Biochemist: The target is a CdiI immunity protein domain-containing protein from Agrobacterium. The site mixes greasy helical side chains with loops bearing acidic groups and exposed backbone. How does a nanobody cover the first without leaving the polar groups of the second unpaired?

The target sequence: MSNTTIIERIKTTWYDFSVGELALTAFIDNYHRDVDAPEGLPYPLIVEAREIAHELQALVWAIKEDCVVDTLPAFRSLTAWIAKVQALRN

The starting nanobody: QVQLQESGGGLVQAGGSLRVSCAASGRTSRLLVSAWFRQAPGKEREFLAAMNVLGVIRYGDSVRGRFTISRDYAKNSVDLQLDGLRPEDTAVYYCAAALDNYRPWLEERYDYWGQGTQVTVSS

Folding the sequences together gives this model.
Amino acid sequence: MSNTTIIERIKTTWYDFSVGELALTAFIDNYHRDVDAPEGLPYPLIVEAREIAHELQALVWAIKEDCVVDTLPAFRSLTAWIAKVQALRN
Amino acid sequence: QVQLQESGGGLVQAGGSLRVSCAASGRTSRLLVSAWFRQAPGKEREFLAAMNVLGVIRYGDSVRGRFTISRDYAKNSVDLQLDGLRPEDTAVYYCAAALDNYRPWLEERYDYWGQGTQVTVSS
């Protein structure tokens, strides 16, 4: 799957989550799958994406276990990552 | 857990305005969306507005540019400004909050509810 197609899917699913058309767990599952196959991205961005995926998995676990959790740090990291990747494409 | 408390309801003349507020306390950090609904006598509960943790807002058809949802960070509240009120806006207004941002217009998606505040609009 091409780098461009993966990035477009991440942006679409993030938008769908942010407007309430996709559940958080569904977004995280999609994101986790997509970052496992990144191609053509600079290595620091691949590393960052994997760290974000780990944070998102931990968030899913904390919600499932009824633990105290702050959701904003992971969401901010993801938004910043999408902006970095989008800037490279142009 | 999470407790929600509505305030600001009351009696107002047609064409008037009110601001209803929803204060949240307890374990609020997991909440992904807050919303306002209303229920008039003999009617089903109706979605009015929602705001999620990302600041994205959704309005129900009945608002039609008359109601505005906002967050008051100083009071830790989610407010609904009701402008251009009509007698048909008479209802109990309910605050709600949920642990997921999926289809926030559906009342069954909400985990926490306040007891409601009465808004009565006279002609």
């Amino acid at each position: 799957m091409s780098n461009t197609t993966i990035i477009e899917r991440i942006k679409t699913t993030w938008y769908d989550f942010s407007v309430g058309e996709l559940a958080l767990t569904a977004f995280i599952d999609n994101y986790h799958r997509d970052v496992d196959a990144p191609e053509g991205l600079p290595y620091p961005l691949i590393v960052e994406a994997r760290e974000i995926a780990h944070e998102l998995q931990a968030l899913v676990w904390a919600i499932k276990e009824d633990c105290v959790v702050d959701t904003l740090p992971a969401f901010r990291s993801l938004t910043a990552w999408i902006a970095k990747v989008q800037a490279l494409r142009n | 857990q999470v407790q929600l408390q509505e305030s600001g309801g009351g009696l107002v003349q047609a064409g008037g305005s009110l601001r209803v507020s929803c204060a949240a306390s307890g374990r609020t950090s997991r909440l992904l969306v807050s919303a306002w609904f209303r229920q008039a006598p003999g009617k089903e509960r109706e979605f009015l507005a929602a705001m999620n943790v990302l600041g994205v807002i959704r309005y129900g058809d009945s608002v039609r540019g008359r109601f505005t949802i906002s967050r008051d960070y100083a009071k830790n509240s989610v407010d609904l400004q009701l402008d251009g009120l009509r007698p048909e806006d008479t209802a109990v207004y309910y605050c709600a909050a949920a642990l997921d941002n999926y289809r926030p217009w559906l009342e069954e998606r909400y985990d926490y509810w306040g007891q409601g505040t009465q808004v009565t609009v006279s002609s």

Structural biologist: All the structures and binding outcomes here are computed, not measured. Numbering runs sequentially along each chain, with no antibody scheme. Initially, the binder's CDR1 lies by target D66, V69 and T71, CDR2 meets helical residues including W14, F17 and F75, and CDR3 follows the target from F17 to L24.

Biochemist: What does V53W+R58G, in the binder's CDR2, do?

Structural biologist: The modelled interface deteriorates. V53 rests against target L72 and F75, whereas tryptophan trades L72 for F17, and binder L32, L54 and N101 each lose a contact. The large ring may displace its neighbours, but R58G also removes a glancing contact with target V19 and E21, so the blame cannot be assigned.

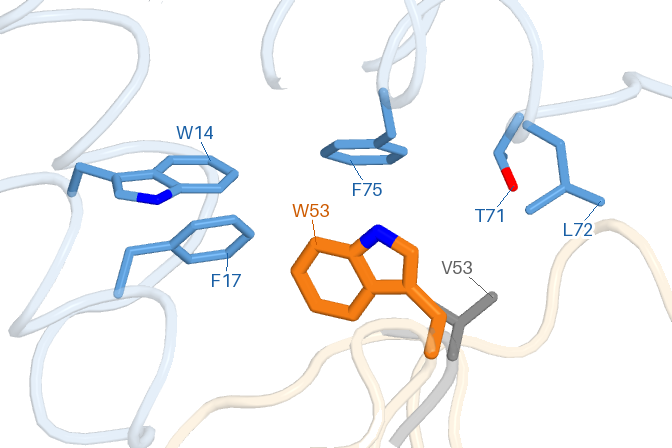
V53W near target W14, F17, L72 and F75, with the old side chain gray, the new one orange and target residues blue. The close-ups each come from a single predicted structure, whose polar contacts are dashed; the text goes by what most predictions agree on, which may be fewer bonds.

Biochemist: And R27H, in CDR1?

Structural biologist: That mutant comes out ahead in the prediction and becomes the best design so far. Arginine only grazes target D66 and V68. Histidine lies against both and hydrogen-bonds to the side chain and backbone of D66, while the backbone of binder Q1 also bonds to D66. A compact polar ring probably fits this loop better than a long, flexible cation.

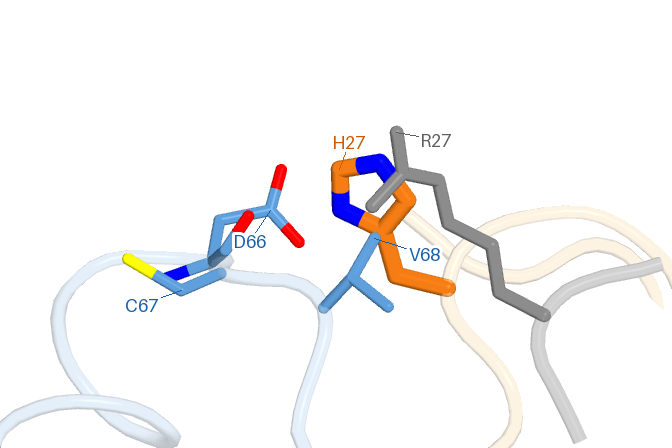
R27H beside target D66, C67 and V68.

Biochemist: Keeping H27, what about V56Y in CDR2?

Structural biologist: The score is essentially unchanged, and the mutation is not kept. In this background valine touches target V19, and tyrosine covers S18 as well. The added contact brings no clear predicted gain.

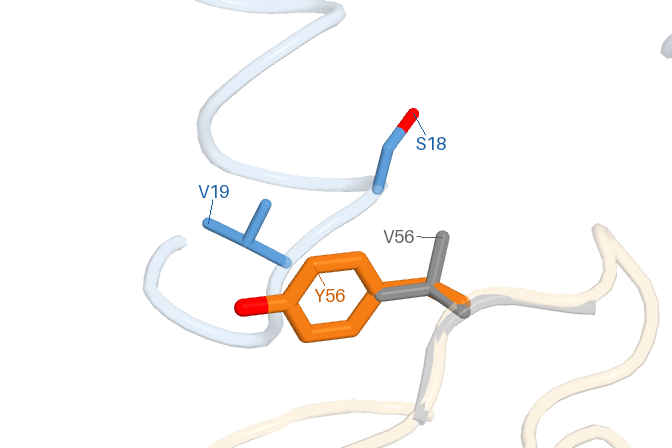
V56Y beside target S18 and V19.

Biochemist: How does L54M+P104V, spanning CDR2 and CDR3, fare?

Structural biologist: It is inferior by the score. L54 nestles among target W14, F17, S18 and F75, and methionine loses W14. Valine gives up proline's faint contact with target G20, though binder N101 gains a bond to the S18 backbone. Poorer filling of the aromatic patch or a looser CDR3 could be responsible.

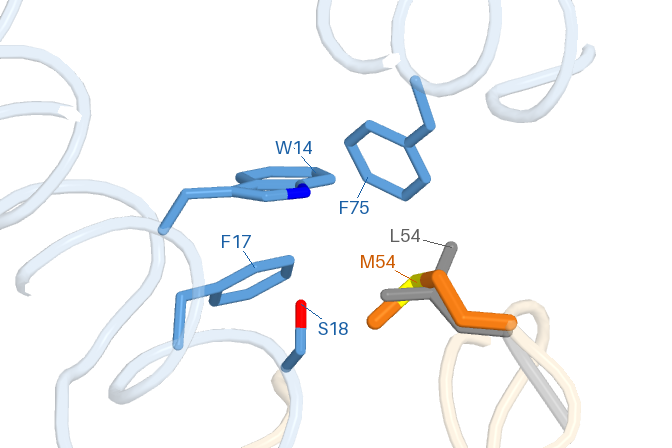
L54M among target W14, F17, S18 and F75.

Biochemist: What about R30K in CDR1 with R103N in CDR3?

Structural biologist: Computed binding goes down. R30 forms a salt bridge with target D66, lies against I63 and D66, and hydrogen-bonds to the I63 backbone. Lysine retains only the salt bridge. Position 103 keeps its backbone bond to target G20, so I suspect the loss of arginine's broad guanidinium group at 30, although neither mutation is tested alone.

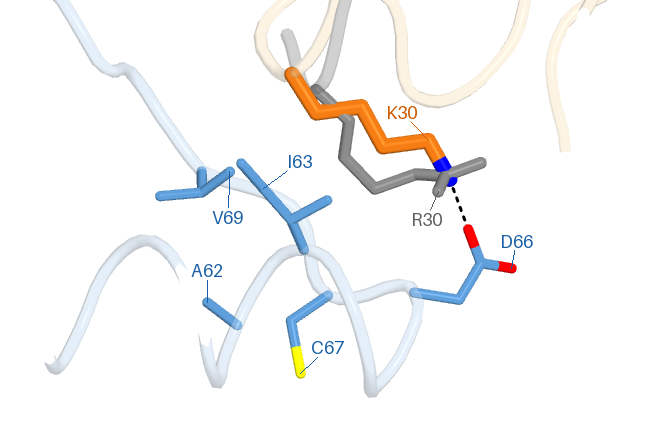
R30K near target I63, D66 and V69.

Biochemist: And V53Y in CDR2 with Y102H in CDR3?

Structural biologist: That mutant falls far behind in the prediction. V53 normally contacts target L72 and F75, and Y102 spans E21, L22 and A23. The mutant has no reliable docked arrangement, so I cannot describe new contacts or separate the two mutations.

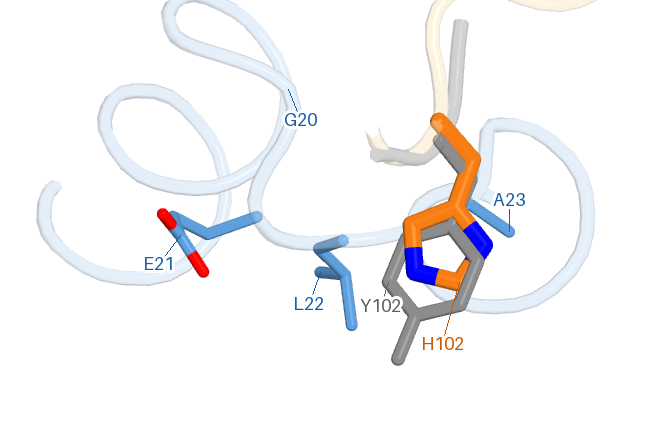
Y102H with target G20, E21, L22 and A23.

Biochemist: What happens with N52V+L54Y, both in CDR2?

Structural biologist: The modelled interface deteriorates sharply. Valine cannot make the hydrogen bond from N52 to the target S18 backbone. Tyrosine keeps the three aromatic partners of L54 but exchanges S18 for T79. Binder I57, N101 and P104 gain contacts, while Q1 and H27 lose backbone-mediated bonds to target D66. Together, the mutations appear to shift the whole binder.

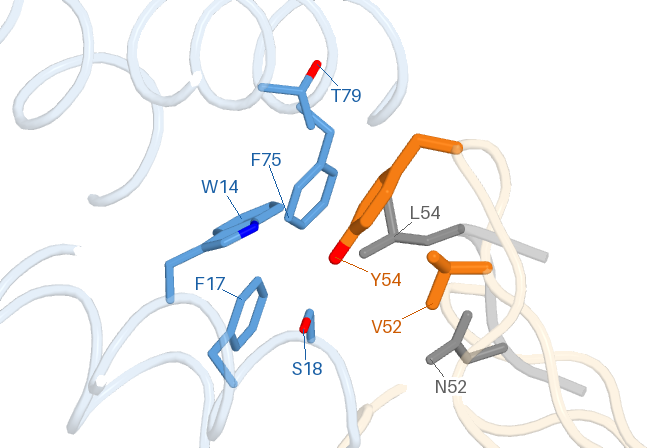
N52V+L54Y near target W14, F17, S18, F75 and T79.

Biochemist: Suppose the only mutation is Y102L.

Structural biologist: It is about level by the score, so Y102 stays. Leucine covers the same target residues, E21, L22 and A23, suggesting that neither the aromatic ring nor its hydroxyl is essential.

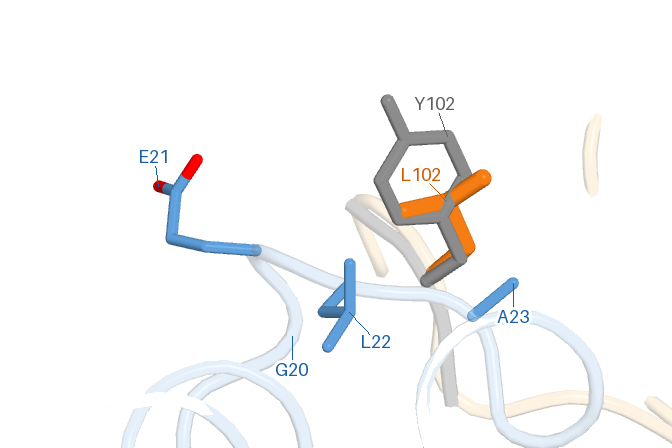
Y102L against target E21, L22 and A23.

Biochemist: And Y102T?

Structural biologist: Computed binding goes down steeply. Threonine reaches target L22 and A23 but misses E21. Binder N101 picks up contacts along target L22 to L24, while the hydrogen bonds from Q1 and H27 to D66 disappear. A shorter, more polar side chain may let CDR3 resettle at the expense of the other side of the interface.

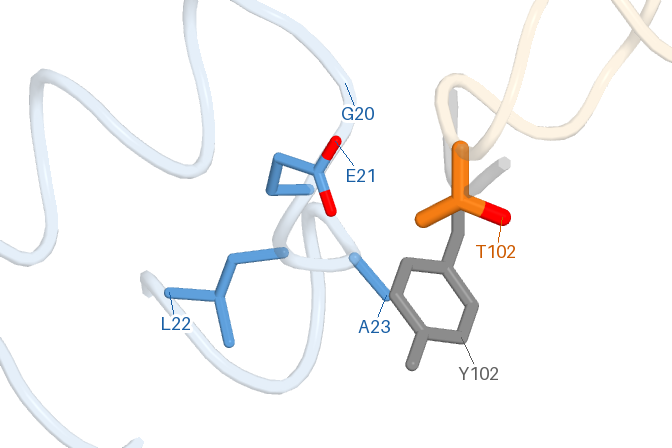
Y102T beside target E21, L22 and A23.

Biochemist: Back in CDR1, what does L32F do?

Structural biologist: It is expected to reduce affinity. Leucine merely brushes target L24, T71 and F75. Phenylalanine presses against F17 and F75, and binder N101 gains a bond to the S18 backbone, but Q1 and H27 lose their hydrogen bonds to D66. The ring plausibly acts as a wedge, gaining local contact while moving CDR1.

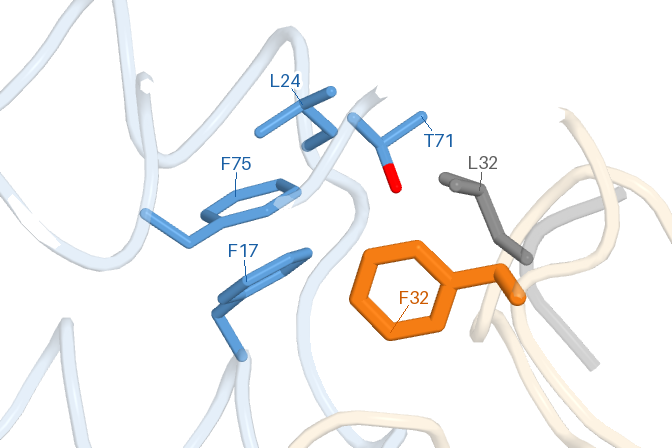
L32F among target F17, L24, T71 and F75.

Biochemist: What about Y102S in CDR3?

Structural biologist: It is far inferior by the score. Tyrosine's coverage of target E21 to A23 gives way to a complex too uncertain to interpret. Taken with leucine and threonine, this suggests that position 102 needs a sizeable nonpolar surface.

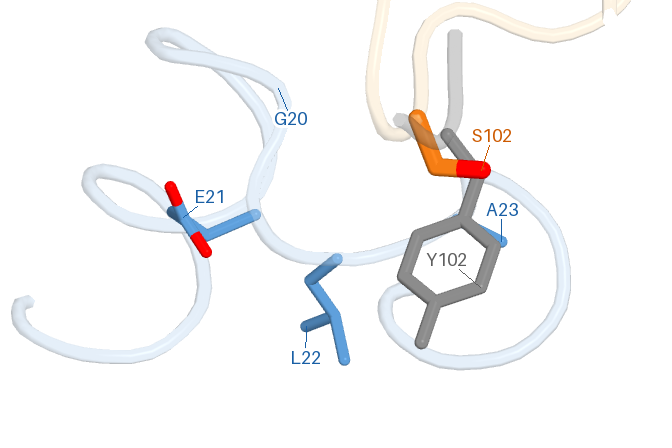
Y102S with target E21, L22 and A23.

Biochemist: And N52S on its own, in CDR2?

Structural biologist: It comes out behind in the prediction. Asparagine hydrogen-bonds to the target S18 backbone, whereas serine hardly reaches that residue. Binder N101 gains a bond there, apparently without compensating. Length seems to matter as well as polarity.

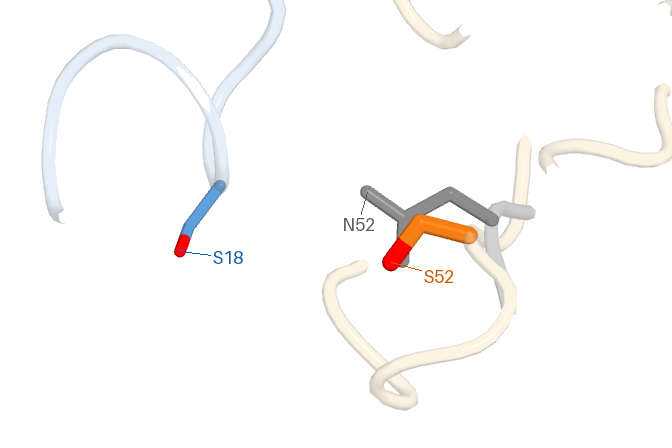
N52S beside target S18.

Biochemist: How does L99K+D100N in CDR3 compare?

Structural biologist: Computed binding barely moves, and the pair is not kept. Lysine preserves leucine's contact with target I63 and adds a salt bridge to D66. However, asparagine loses the contact D100 makes with A23 and its bond to the L24 backbone, while binder Q1 and H27 lose some of their hold on D66. Gains and losses may cancel.

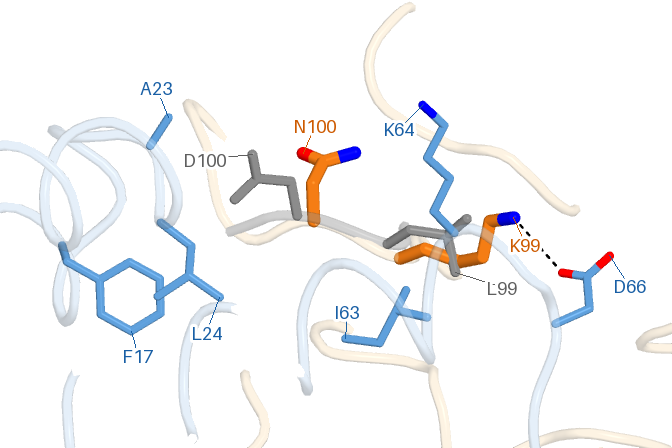
L99K+D100N near target A23, L24, I63 and D66.

Biochemist: What does L32Y do in CDR1?

Structural biologist: The modelled interface deteriorates badly. Like phenylalanine, tyrosine replaces leucine's light contacts with packing against target F17 and F75. Again binder N101 bonds to S18, and Q1 and H27 lose their bonds to D66. The hydroxyl may be costly in these greasy surroundings, but the contacts do not explain the larger penalty.

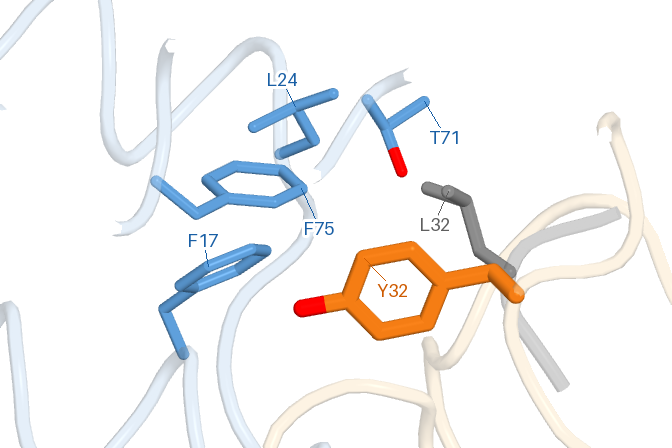
L32Y among target F17, L24, T71 and F75.

Biochemist: And N101K in CDR3?

Structural biologist: It is expected to reduce affinity greatly. N101 sits against target F17 and hydrogen-bonds to its backbone. With lysine, no dependable binding geometry emerges. A long, charged side chain probably cannot substitute for a short neutral amide there.

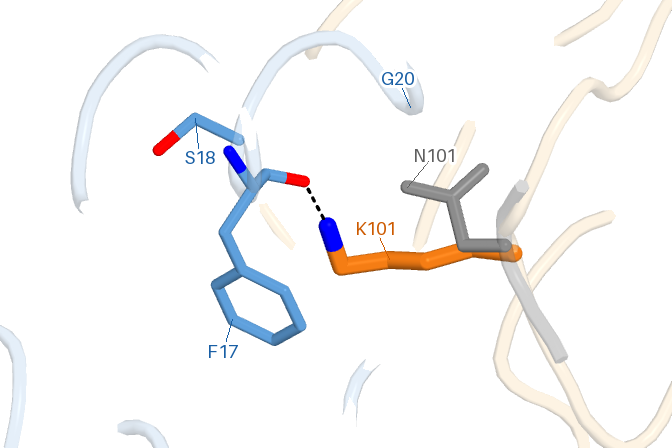
N101K with target F17, S18 and G20.

Biochemist: What about V56Y+D100E, in CDR2 and CDR3?

Structural biologist: This mutant is superior by the score, and both mutations join H27 in the best design so far. Tyrosine again adds target S18 to valine's V19 contact. Glutamate gives up aspartate's contacts with A23 and L24 and finds no stable partner. Since V56Y alone is neutral, D100E or the combination seems to matter, but the contacts do not show why.

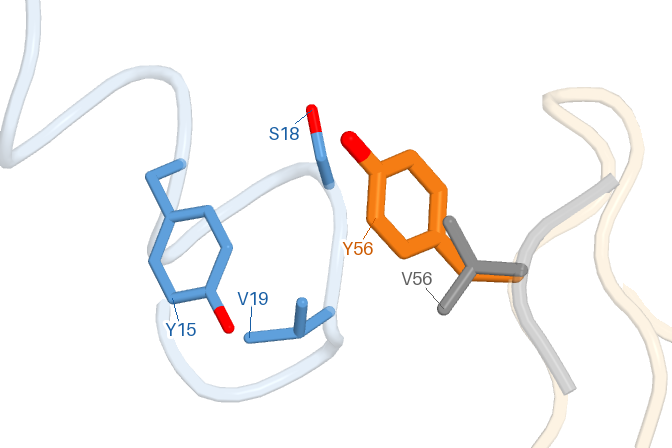
V56Y near target Y15, S18 and V19.

Biochemist: On that background, how does L99W in CDR3 fare?

Structural biologist: Computed binding goes down. Tryptophan meets target I63 just as leucine does, with no new partner, and binder N101 stops packing against F17. The extra bulk may nudge CDR3 out of place.

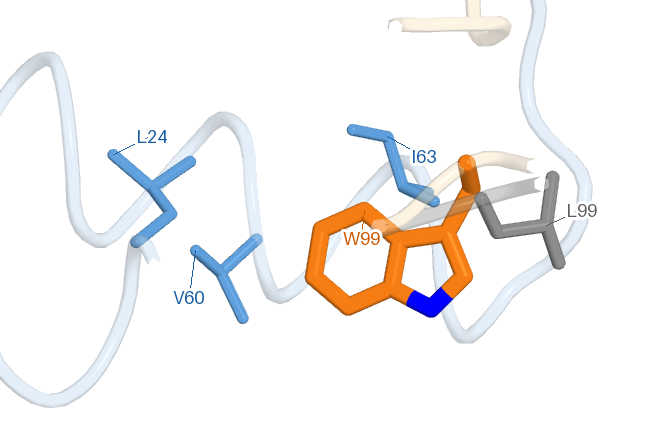
L99W near target L24, V60 and I63.

Biochemist: And S29G in CDR1?

Structural biologist: It is expected to enhance affinity, and G29 enters the best design so far. Serine hydrogen-bonds to the target V69 backbone, while glycine only skims V69 and T71. The contacts do not account for the gain, though glycine might let the loop adopt a more comfortable shape.

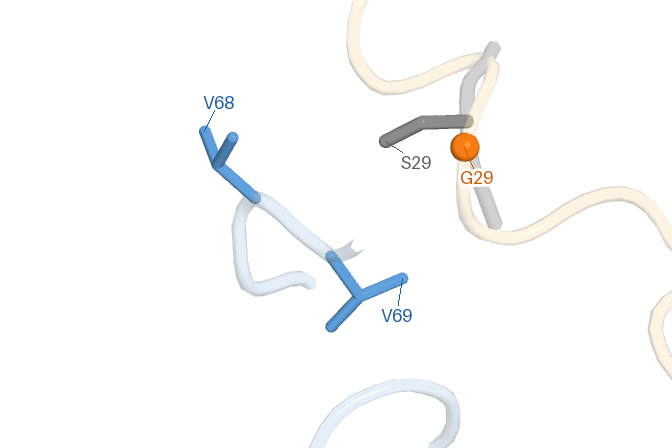
S29G beside target V68 and V69.

Biochemist: What about Y56G in CDR2 with N101S in CDR3?

Structural biologist: That mutant comes out far behind in the prediction. Glycine loses tyrosine's packing on target S18 and V19, and serine loses asparagine's packing and backbone bond at F17, leaving only faint contacts. Binder R58 and P104 gain contacts at V19 and G20, while H27 packs less against D66. Either truncation could contribute.

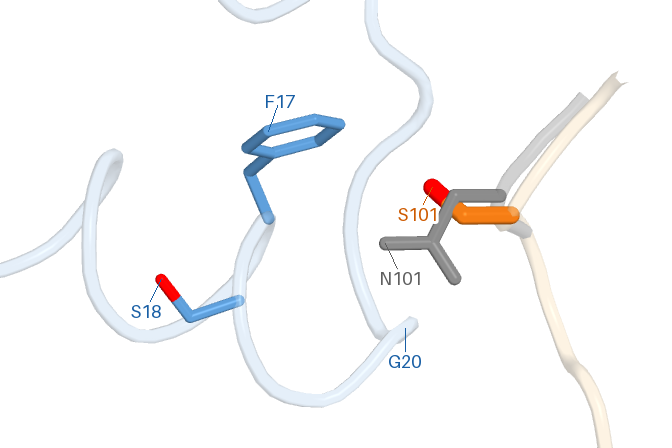
N101S near target F17, S18 and G20.

Biochemist: Which design is best overall?

Structural biologist: R27H+S29G+V56Y+D100E, which is far superior to the start by the score and has a confidently predicted interface.

Its sequence: QVQLQESGGGLVQAGGSLRVSCAASGHTGRLLVSAWFRQAPGKEREFLAAMNVLGYIRYGDSVRGRFTISRDYAKNSVDLQLDGLRPEDTAVYYCAAALENYRPWLEERYDYWGQGTQVTVSS

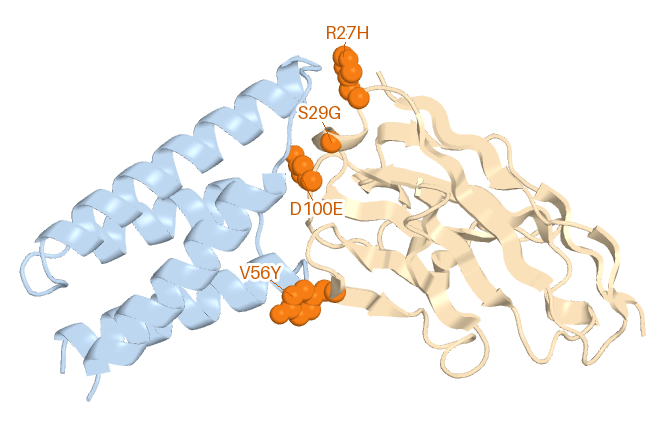
The final complex, with the target pale blue, the binder pale orange and side chains that differ from the start as orange spheres.

Biochemist: So what does this target want from a binder?

Structural biologist: The predictions favor compact hydrophobic residues on its helices and well-placed hydrogen bonds along its backbone. Binder V53 and L54 cover the patch formed by target W14, F17, L72 and F75, with Y56 over S18 and V19. The amides of binder N52 and N101 reach the backbone of S18 and F17. Position 102 favors tyrosine or leucine across target E21 to A23, supported by the backbone bond from R103 to G20 and a salt bridge from R58 to E21.

Around target D66, the models favor histidine at binder position 27 and retain R30 and the Q1 backbone bond, with L99 against I63. Glycine is preferred at 29, and E100 in company with Y56, for reasons the contacts leave open.

The predictions argue against aromatic rings at 32, tryptophan at 99, serine at 52, lysine at 101 and small polar residues at 102. Large rings at 53 and 54 are suspect too, though seen only in paired mutations. Above all, avoid gaining a local contact at the cost of the hydrogen bonds to target D66, a trade that never comes out ahead in these models.